Scientist: The target is an EscE/YscE/SsaE family type III secretion system needle protein co-chaperone.

Target sequence: MESVQNPDPRFHVDRLAGQIDELVRHLRDDANQVVEPKAQALFETSAEVLIGLRTALSHYRQGSEPAMRPTGR

Starting binder sequence: SEEERREERLEAAIETLKENSKAIFKIVAEAAEKADDPDEKLKALKKAMKELLKLLAKAFKKAIGDEEIIELIEKLIEALD

Predicted structure:
Amino acid sequence: MESVQNPDPRFHVDRLAGQIDELVRHLRDDANQVVEPKAQALFETSAEVLIGLRTALSHYRQGSEPAMRPTGR
Amino acid sequence: SEEERREERLEAAIETLKENSKAIFKIVAEAAEKADDPDEKLKALKKAMKELLKLLAKAFKKAIGDEEIIELIEKLIEALD
């Protein structure tokens, strides 16, 4: 499907992380807009799962380099 | 009732996400730690992410039908391939 390969795995990981961050924002916005408690819970649980994936990406991205830890971003 | 069935679907989706995500995250952490090759670590992570995103998309398709969220999830699944 995609004709262009991503030759740098770090670029690929950073792009995935950005897409996850966008989805988390959207889920949290939707959770704040719905009144149905169980729908809110689904949005929040989904955001929680995605944050876990985001953390795993961050660990992969930084685990191969002894770099200073980025704060709050 | 239809309202009652909707709430049951939401509860089932939430519990499925919580249980399966815990199991998948444990598998991801173990696989990533065992792999010596960064490419193999990334493959294991992407496989787990794909499985979790498919669970998420299924949950939203059946419980809420939020087309915008589903589209974002499916786009992310495609990005993993």
């Amino acid at each position: 499907m995609e004709s262009v390969q991503n030759p740098d795995p770090r670029f690929h990981v950073d792009r995935l992380a950005g897409q996850i961050d966008e989805l988390v924002r959207h889920l949290r916005d939707d959770a704040n807009q719905v009144v149905e408690p169980k729908a809110q819970a689904l949005f929040e649980t989904s955001a929680e799962v995605l944050i876990g994936l985001r953390t795993a990406l961050s660990h992969y991205r930084q685990g191969s380099e002894p770099a200073m830890r980025p704060t709050g971003r | 009732s239809e309202e009652e069935r909707r709430e049951e679907r939401l509860e089932a989706a939430i519990e499925t996400l919580k249980e399966n995500s815990k199991a998948i995250f444990k598998i991801v952490a173990e696989a990533a730690e065992k792999a010596d090759d960064p490419d193999e670590k990334l493959k294991a992570l992407k496989k787990a992410m794909k499985e979790l995103l498919k669970l998420l998309a299924k949950a939203f398709k059946k419980a809420i039908g939020d087309e915008e969220i589903i589209e974002l999830i499916e786009k992310l699944i495609e990005a993993l391939d």

All structures and effects on binding here are computed predictions, presumably reasonable but not measured.

Consider changing the binder's lysine 46 to serine and methionine 49 to tyrosine. Does that raise, lower or preserve binding?

Colleague: It lowers predicted binding sharply. Lys46 hydrogen-bonds to target His12, and Met49 rests against target Leu53 and Leu57. The mutant cannot be placed reliably, so its contacts offer no explanation. The starting design remains our baseline.

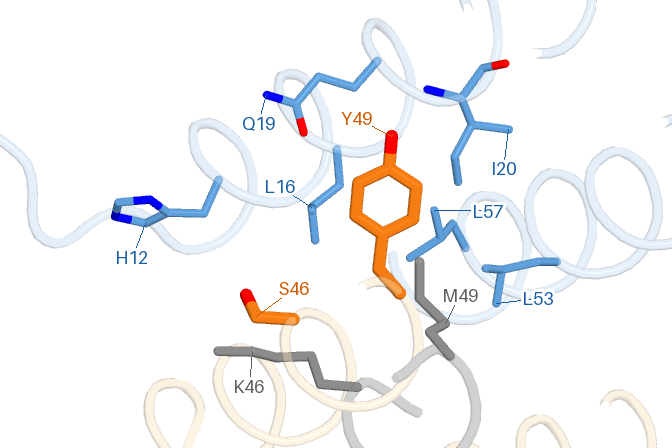
Lysine 46 to serine and methionine 49 to tyrosine near target His12, Leu53 and Leu57, with old side chains gray, new ones orange and target residues blue. These views use one predicted model apiece and draw its polar contacts as dashes; the discussion ignores those that don't recur across predictions.

Scientist: Should leucine 53 to asparagine with glutamate 68 to alanine be considered a gain-of-binding mutant?

Colleague: No, it shows a large predicted loss. Ala68 gives up glutamate's contact with target His26. Binder Asn53 only grazes three target leucines, greasy surroundings that may suit an amide poorly. Either substitution could be responsible.

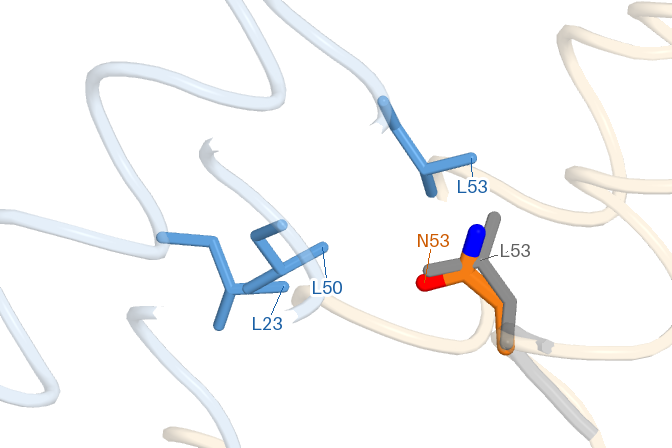
Leucine 53 to asparagine near target Leu23, Leu50 and Leu53.

Scientist: Rate phenylalanine 25 to tyrosine with leucine 80 to lysine.

Colleague: Harmful, the prediction says. Tyr25 adds hydrogen bonds to the target backbone at Val49 and Leu53, but Lys80 lets go of target Leu16, and binder Lys46 shifts from target His12 to Leu16. The losses may outweigh the new bonds.

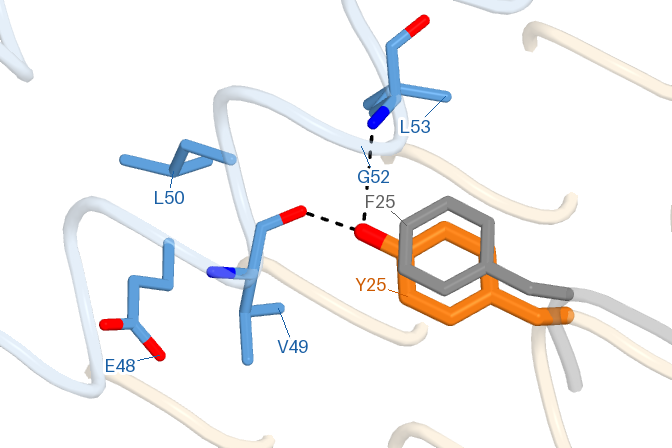
Phenylalanine 25 to tyrosine near target Val49, Gly52 and Leu53.

Scientist: After isoleucine 73 to valine and leucine 80 to arginine, does the binder hold on more or less avidly?

Colleague: Less avidly, as modelled. The positions still touch target Leu23 and Leu16 respectively, but a smaller side chain and a charged one may cover those leucines less well. Binder Met49 also loses target Leu57.

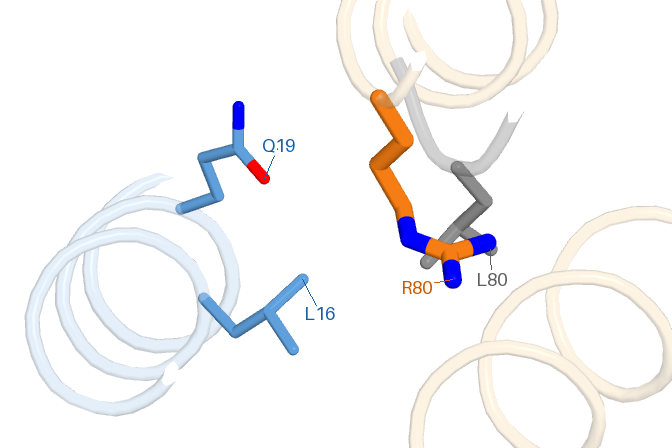
Leucine 80 to arginine near target Leu16 and Gln19, with the old binder overlaid on the new pose.

Scientist: Would isoleucine 14 to proline with leucine 80 to phenylalanine bind any differently from the baseline?

Colleague: Yes, far more weakly in the prediction. Pro14 keeps target Ala41 and Leu42 and adds Thr45, while Phe80 keeps target Leu16, so these contacts explain little. Proline lacks a backbone amide hydrogen and may disrupt the binder's first helix.

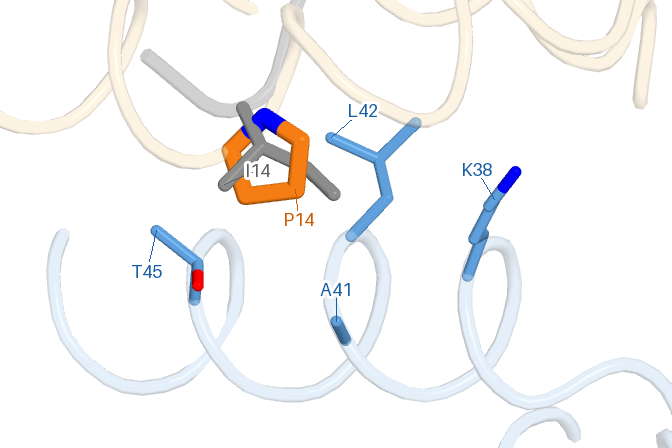
Isoleucine 14 to proline near target Ala41, Leu42 and Thr45.

Scientist: Consider isoleucine 14 to leucine with leucine 45 to tyrosine. Does binding rise, fall or hold?

Colleague: Predicted binding falls steeply. Leu14 trades target Leu42 for Thr45, and Tyr45, in the binder's second helix, keeps target Ala56 but loses Leu57. The ring may be too bulky there, though its effect isn't isolated.

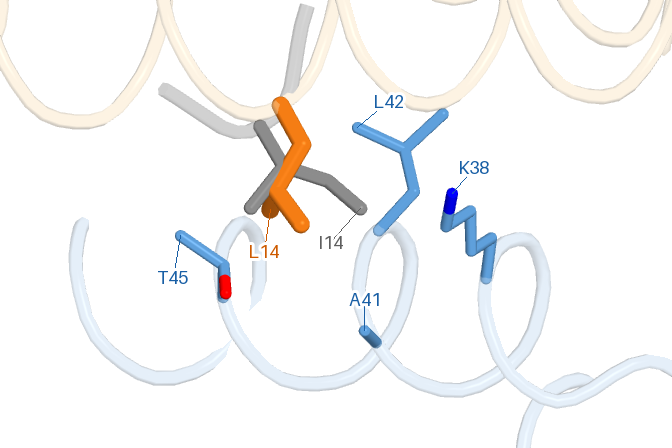
Isoleucine 14 to leucine near target Ala41, Leu42 and Thr45.

Scientist: Does leucine 52 to isoleucine with isoleucine 69 to threonine count as a gain of binding?

Colleague: Yes, it gains predicted binding and becomes the baseline. In the binder's third helix, Ile69 lies against target Leu23, His26 and Leu27, whereas Thr69 hydrogen-bonds to target His26 and Asp30. A hydroxyl plausibly suits that polar edge. Ile52, which keeps target Leu53 but drops Val49, could also contribute.

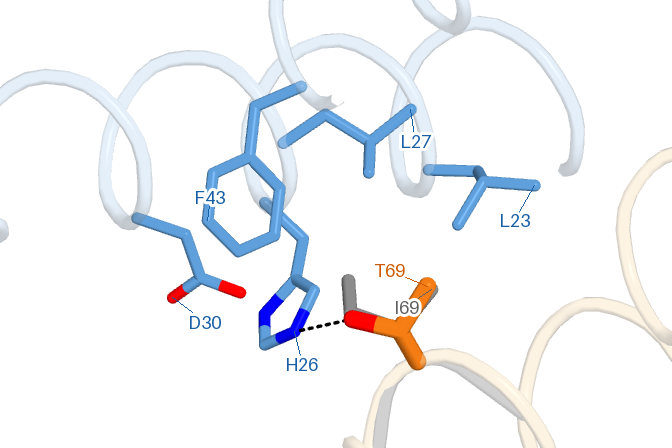
Isoleucine 69 to threonine near target His26, Leu27 and Asp30.

Scientist: How would you rate isoleucine 14 to glutamine with alanine 79 to valine?

Colleague: Most likely neutral, by the prediction, so neither is kept. Gln14 retains isoleucine's partners and hydrogen-bonds to target Thr45, and Val79 settles against target Leu16. Losses elsewhere, including binder Leu10 and Phe60 leaving target Leu42, may offset that.

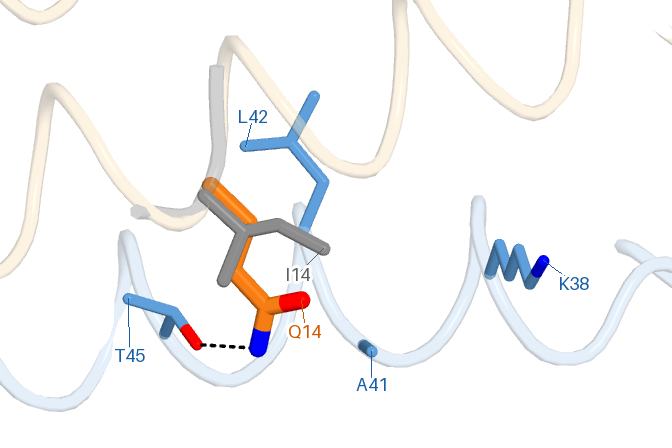
Isoleucine 14 to glutamine near target Ala41, Leu42 and Thr45.

Scientist: After phenylalanine 60 to lysine and threonine 69 to isoleucine, is binding more or less avid?

Colleague: Much less avid, as computed. Phe60 nestles among target Leu27, Leu42, Phe43 and Ser46, while Lys60 reaches only Phe43 and probably pays for bringing charge into a hydrophobic patch. Restoring Ile69 also removes threonine's hydrogen bonds.

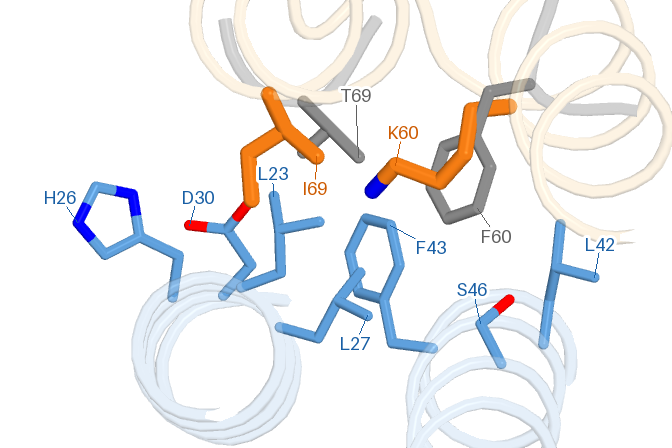
Phenylalanine 60 to lysine and threonine 69 to isoleucine near target His26, Asp30 and Phe43.

Scientist: Would leucine 10 to alanine with glutamate 11 to arginine change binding?

Colleague: Yes, it is predicted to weaken. Leu10 spans target Lys38, Ala39 and Leu42, whereas alanine hardly reaches Lys38. Arg11 replaces a salt bridge to that lysine with a like charge, so both packing and attraction probably suffer.

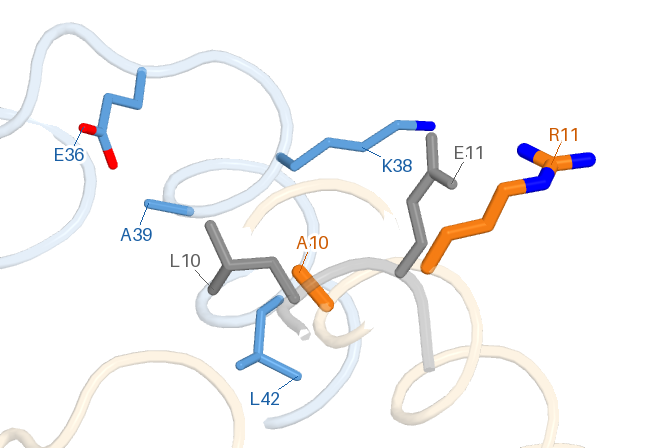
Leucine 10 to alanine and glutamate 11 to arginine near target Lys38, Ala39 and Leu42.

Scientist: Consider leucine 56 to isoleucine with leucine 80 to isoleucine. What happens to binding?

Colleague: Predicted binding rises, and this mutant becomes the baseline. Ile56 keeps target Ser46 and Leu50, while Ile80 has a looser hold on target Leu16, so the direct contacts don't explain it. Small shifts might help: binder Phe25 gains target Val49, and binder Lys46 gains target Leu16.

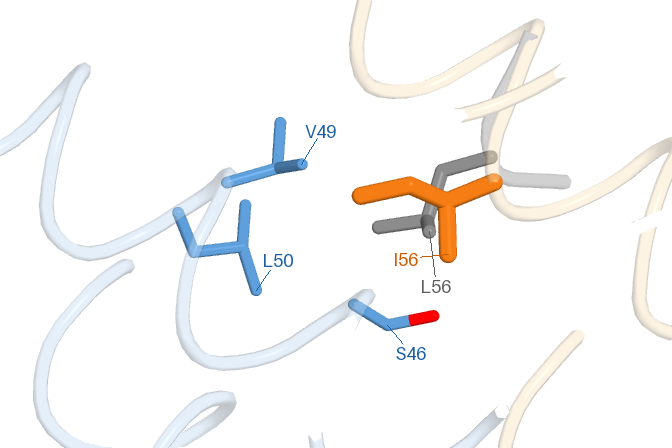
Leucine 56 to isoleucine near target Ser46, Val49 and Leu50.

Scientist: Is phenylalanine 25 to methionine with aspartate 37 to serine a gain-of-binding mutant?

Colleague: No, it is predicted to be neutral, and the baseline stays. Phe25 covers target Val49, Gly52 and Leu53; methionine keeps only Leu53, which may suffice. Binder position 37, in a loop, has no lasting target contact either way.

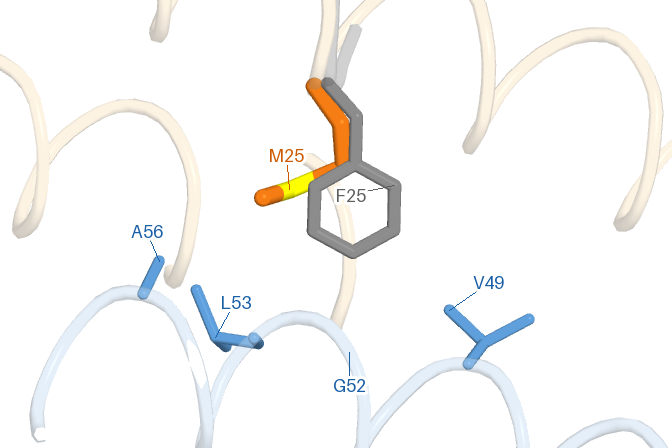
Phenylalanine 25 to methionine near target Val49, Gly52 and Leu53.

Scientist: Rate isoleucine 14 to threonine with phenylalanine 25 to methionine.

Colleague: Neutral is the expectation. Thr14 keeps target Thr45 but loses Ala41 and Leu42, and Met25 again meets only target Leu53. A new salt bridge from binder Glu7 to target Lys38 may compensate.

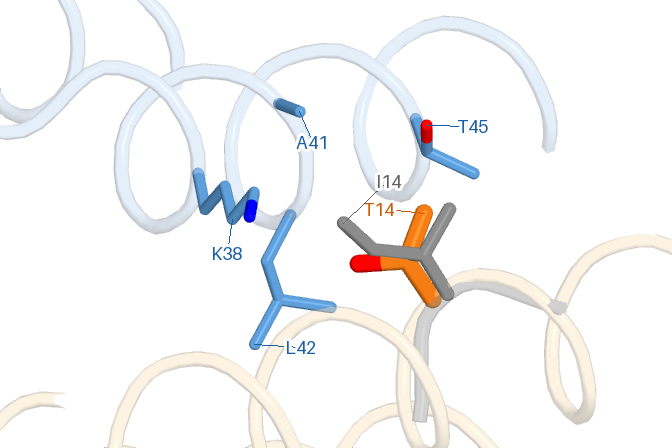
Isoleucine 14 to threonine near target Ala41, Leu42 and Thr45.

Scientist: After phenylalanine 25 to methionine and leucine 72 to arginine, is binding tighter or looser?

Colleague: Apparently neither; modelled binding looks unchanged. Met25 behaves as before. Arg72 lies against target His26, as leucine does, and adds a hydrogen bond to it, with no evident net benefit.

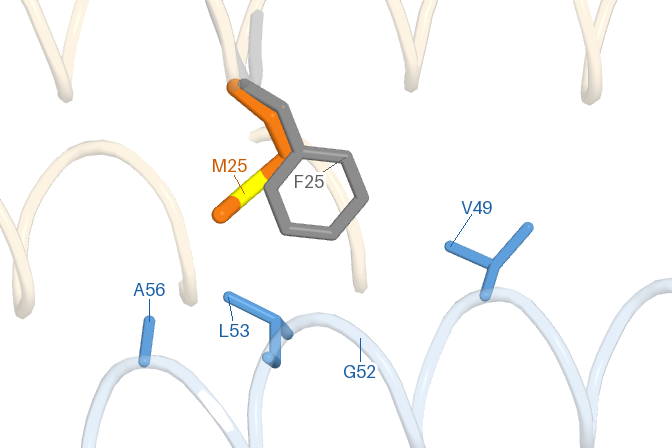
Phenylalanine 25 to methionine beside target Val49, Leu53 and Ala56.

Scientist: Would phenylalanine 25 to methionine with methionine 49 to alanine bind differently from the baseline?

Colleague: No, essentially no differently in the prediction. Met49 touches target Leu16, Ile20, Leu53 and Leu57, while Ala49, like Met25, retains only Leu53. The contacts don't explain why so much packing is dispensable.

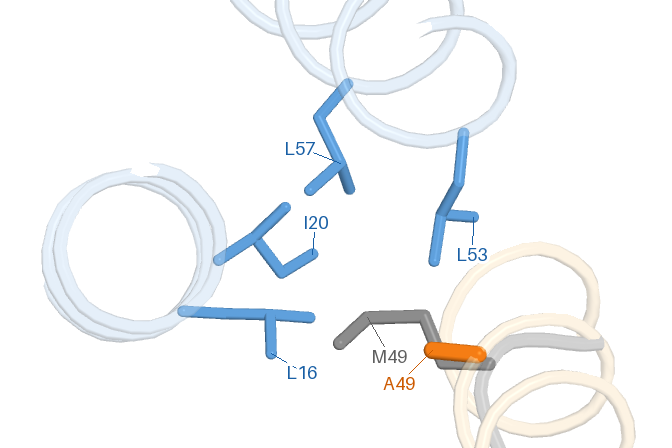
Methionine 49 to alanine near target Leu16, Ile20, Leu53 and Leu57.

Scientist: Consider leucine 10 to phenylalanine with leucine 45 to asparagine. Is binding raised, lowered or preserved?

Colleague: Greatly lowered, as computed. Phe10 keeps leucine's partners and adds target Glu36, but binder Ile64 loses target Ala39 and Leu42. Asn45 exchanges target Ala56 and Tyr60 for Leu57. Together with the tyrosine mutant, this suggests binder position 45 prefers leucine's nonpolar shape, though neither substitution comes alone.

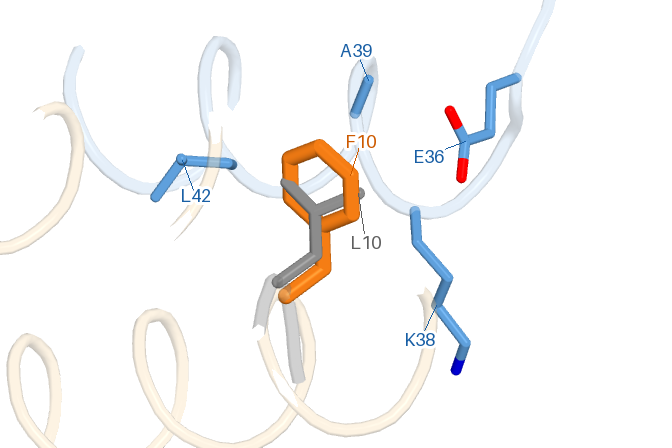
Leucine 10 to phenylalanine near target Glu36, Lys38, Ala39 and Leu42.

Scientist: Should the binder's glutamate 11 to tryptophan with leucine 42 to histidine count as a gain?

Colleague: No, predicted binding drops heavily. Trp11 forfeits the salt bridge to target Lys38, and His42 leaves target Pro9 and Tyr60 for His12. The pair may loosen both ends of the interface.

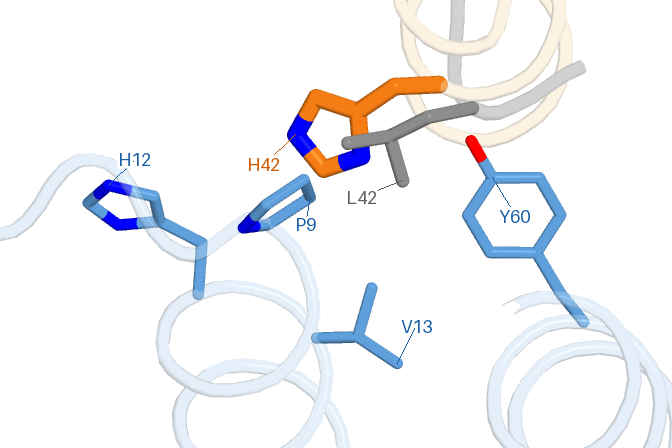
Leucine 42 to histidine near target Pro9, His12 and Tyr60.

Scientist: How do you rate threonine 16 to serine with leucine 72 to lysine?

Colleague: Probably neutral, going by the prediction. Binder position 16 stays off the interface. Lys72 preserves the contact with target His26, perhaps because its long hydrocarbon stem, like arginine's, can stand in for leucine.

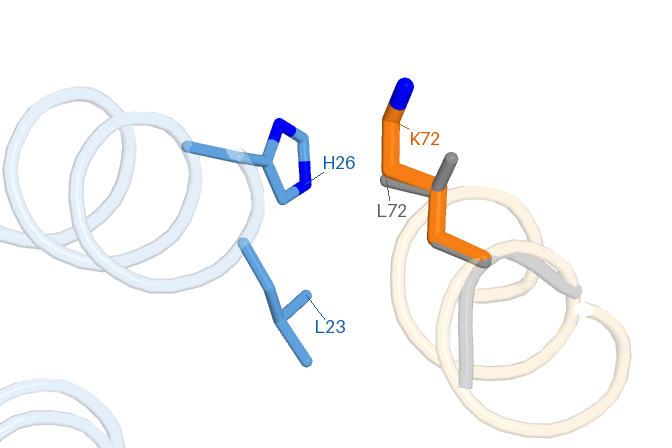
Leucine 72 to lysine near target Leu23 and His26.

Scientist: After phenylalanine 25 to leucine and alanine 63 to lysine, does it bind more or less avidly?

Colleague: Less avidly, the prediction suggests. Leu25 keeps target Gly52 and Leu53 but loses Val49, while Lys63, like alanine, only skims target Leu42. Since the Met25 mutants tolerate losing Val49, the cause is unclear.

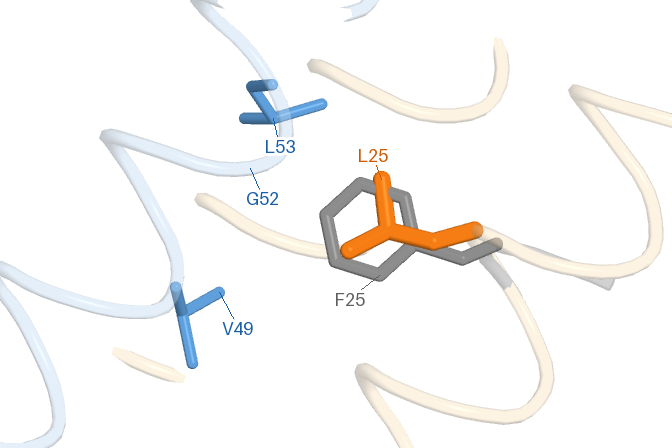
Phenylalanine 25 to leucine near target Val49, Gly52 and Leu53.

Scientist: Which design comes out best overall?

Colleague: The one carrying leucine 52 to isoleucine, leucine 56 to isoleucine, isoleucine 69 to threonine and leucine 80 to isoleucine. It is predicted to bind better than the start, with a confidently modelled interface.

Final sequence: SEEERREERLEAAIETLKENSKAIFKIVAEAAEKADDPDEKLKALKKAMKEILKLIAKAFKKAIGDEETIELIEKLIEAID

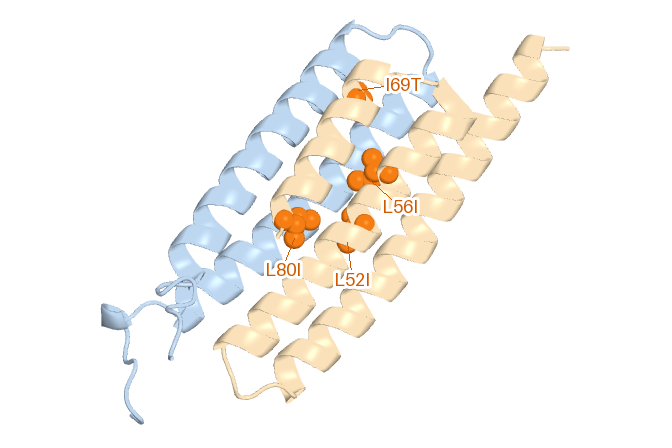
The final complex, with the target pale blue, the binder pale orange and side chains that differ from the start as orange spheres.

Scientist: What does this target want from a binder?

Colleague: The predictions favor a hydrophobic face with matched polar edges, though paired substitutions make each position's role an inference. On the binder, that means Leu10 against target Ala39 and Leu42, leucines at 42 and 45 by target Tyr60, Ile52 and Ile56 on target Leu53 and Leu50, and Phe60 with Ile64 around target Phe43. At the edges, they favor an acid at binder position 11 facing target Lys38, and a small hydroxyl at 69 near target His26.

Binder positions 14, 25, 49 and 72 tolerate some variety, and extra hydrogen bonds don't guarantee a gain. The predictions argue against proline in the binder's first helix, positive charge at 11, 60 or 80, and polar replacements for its leucines at 42, 45 and 53.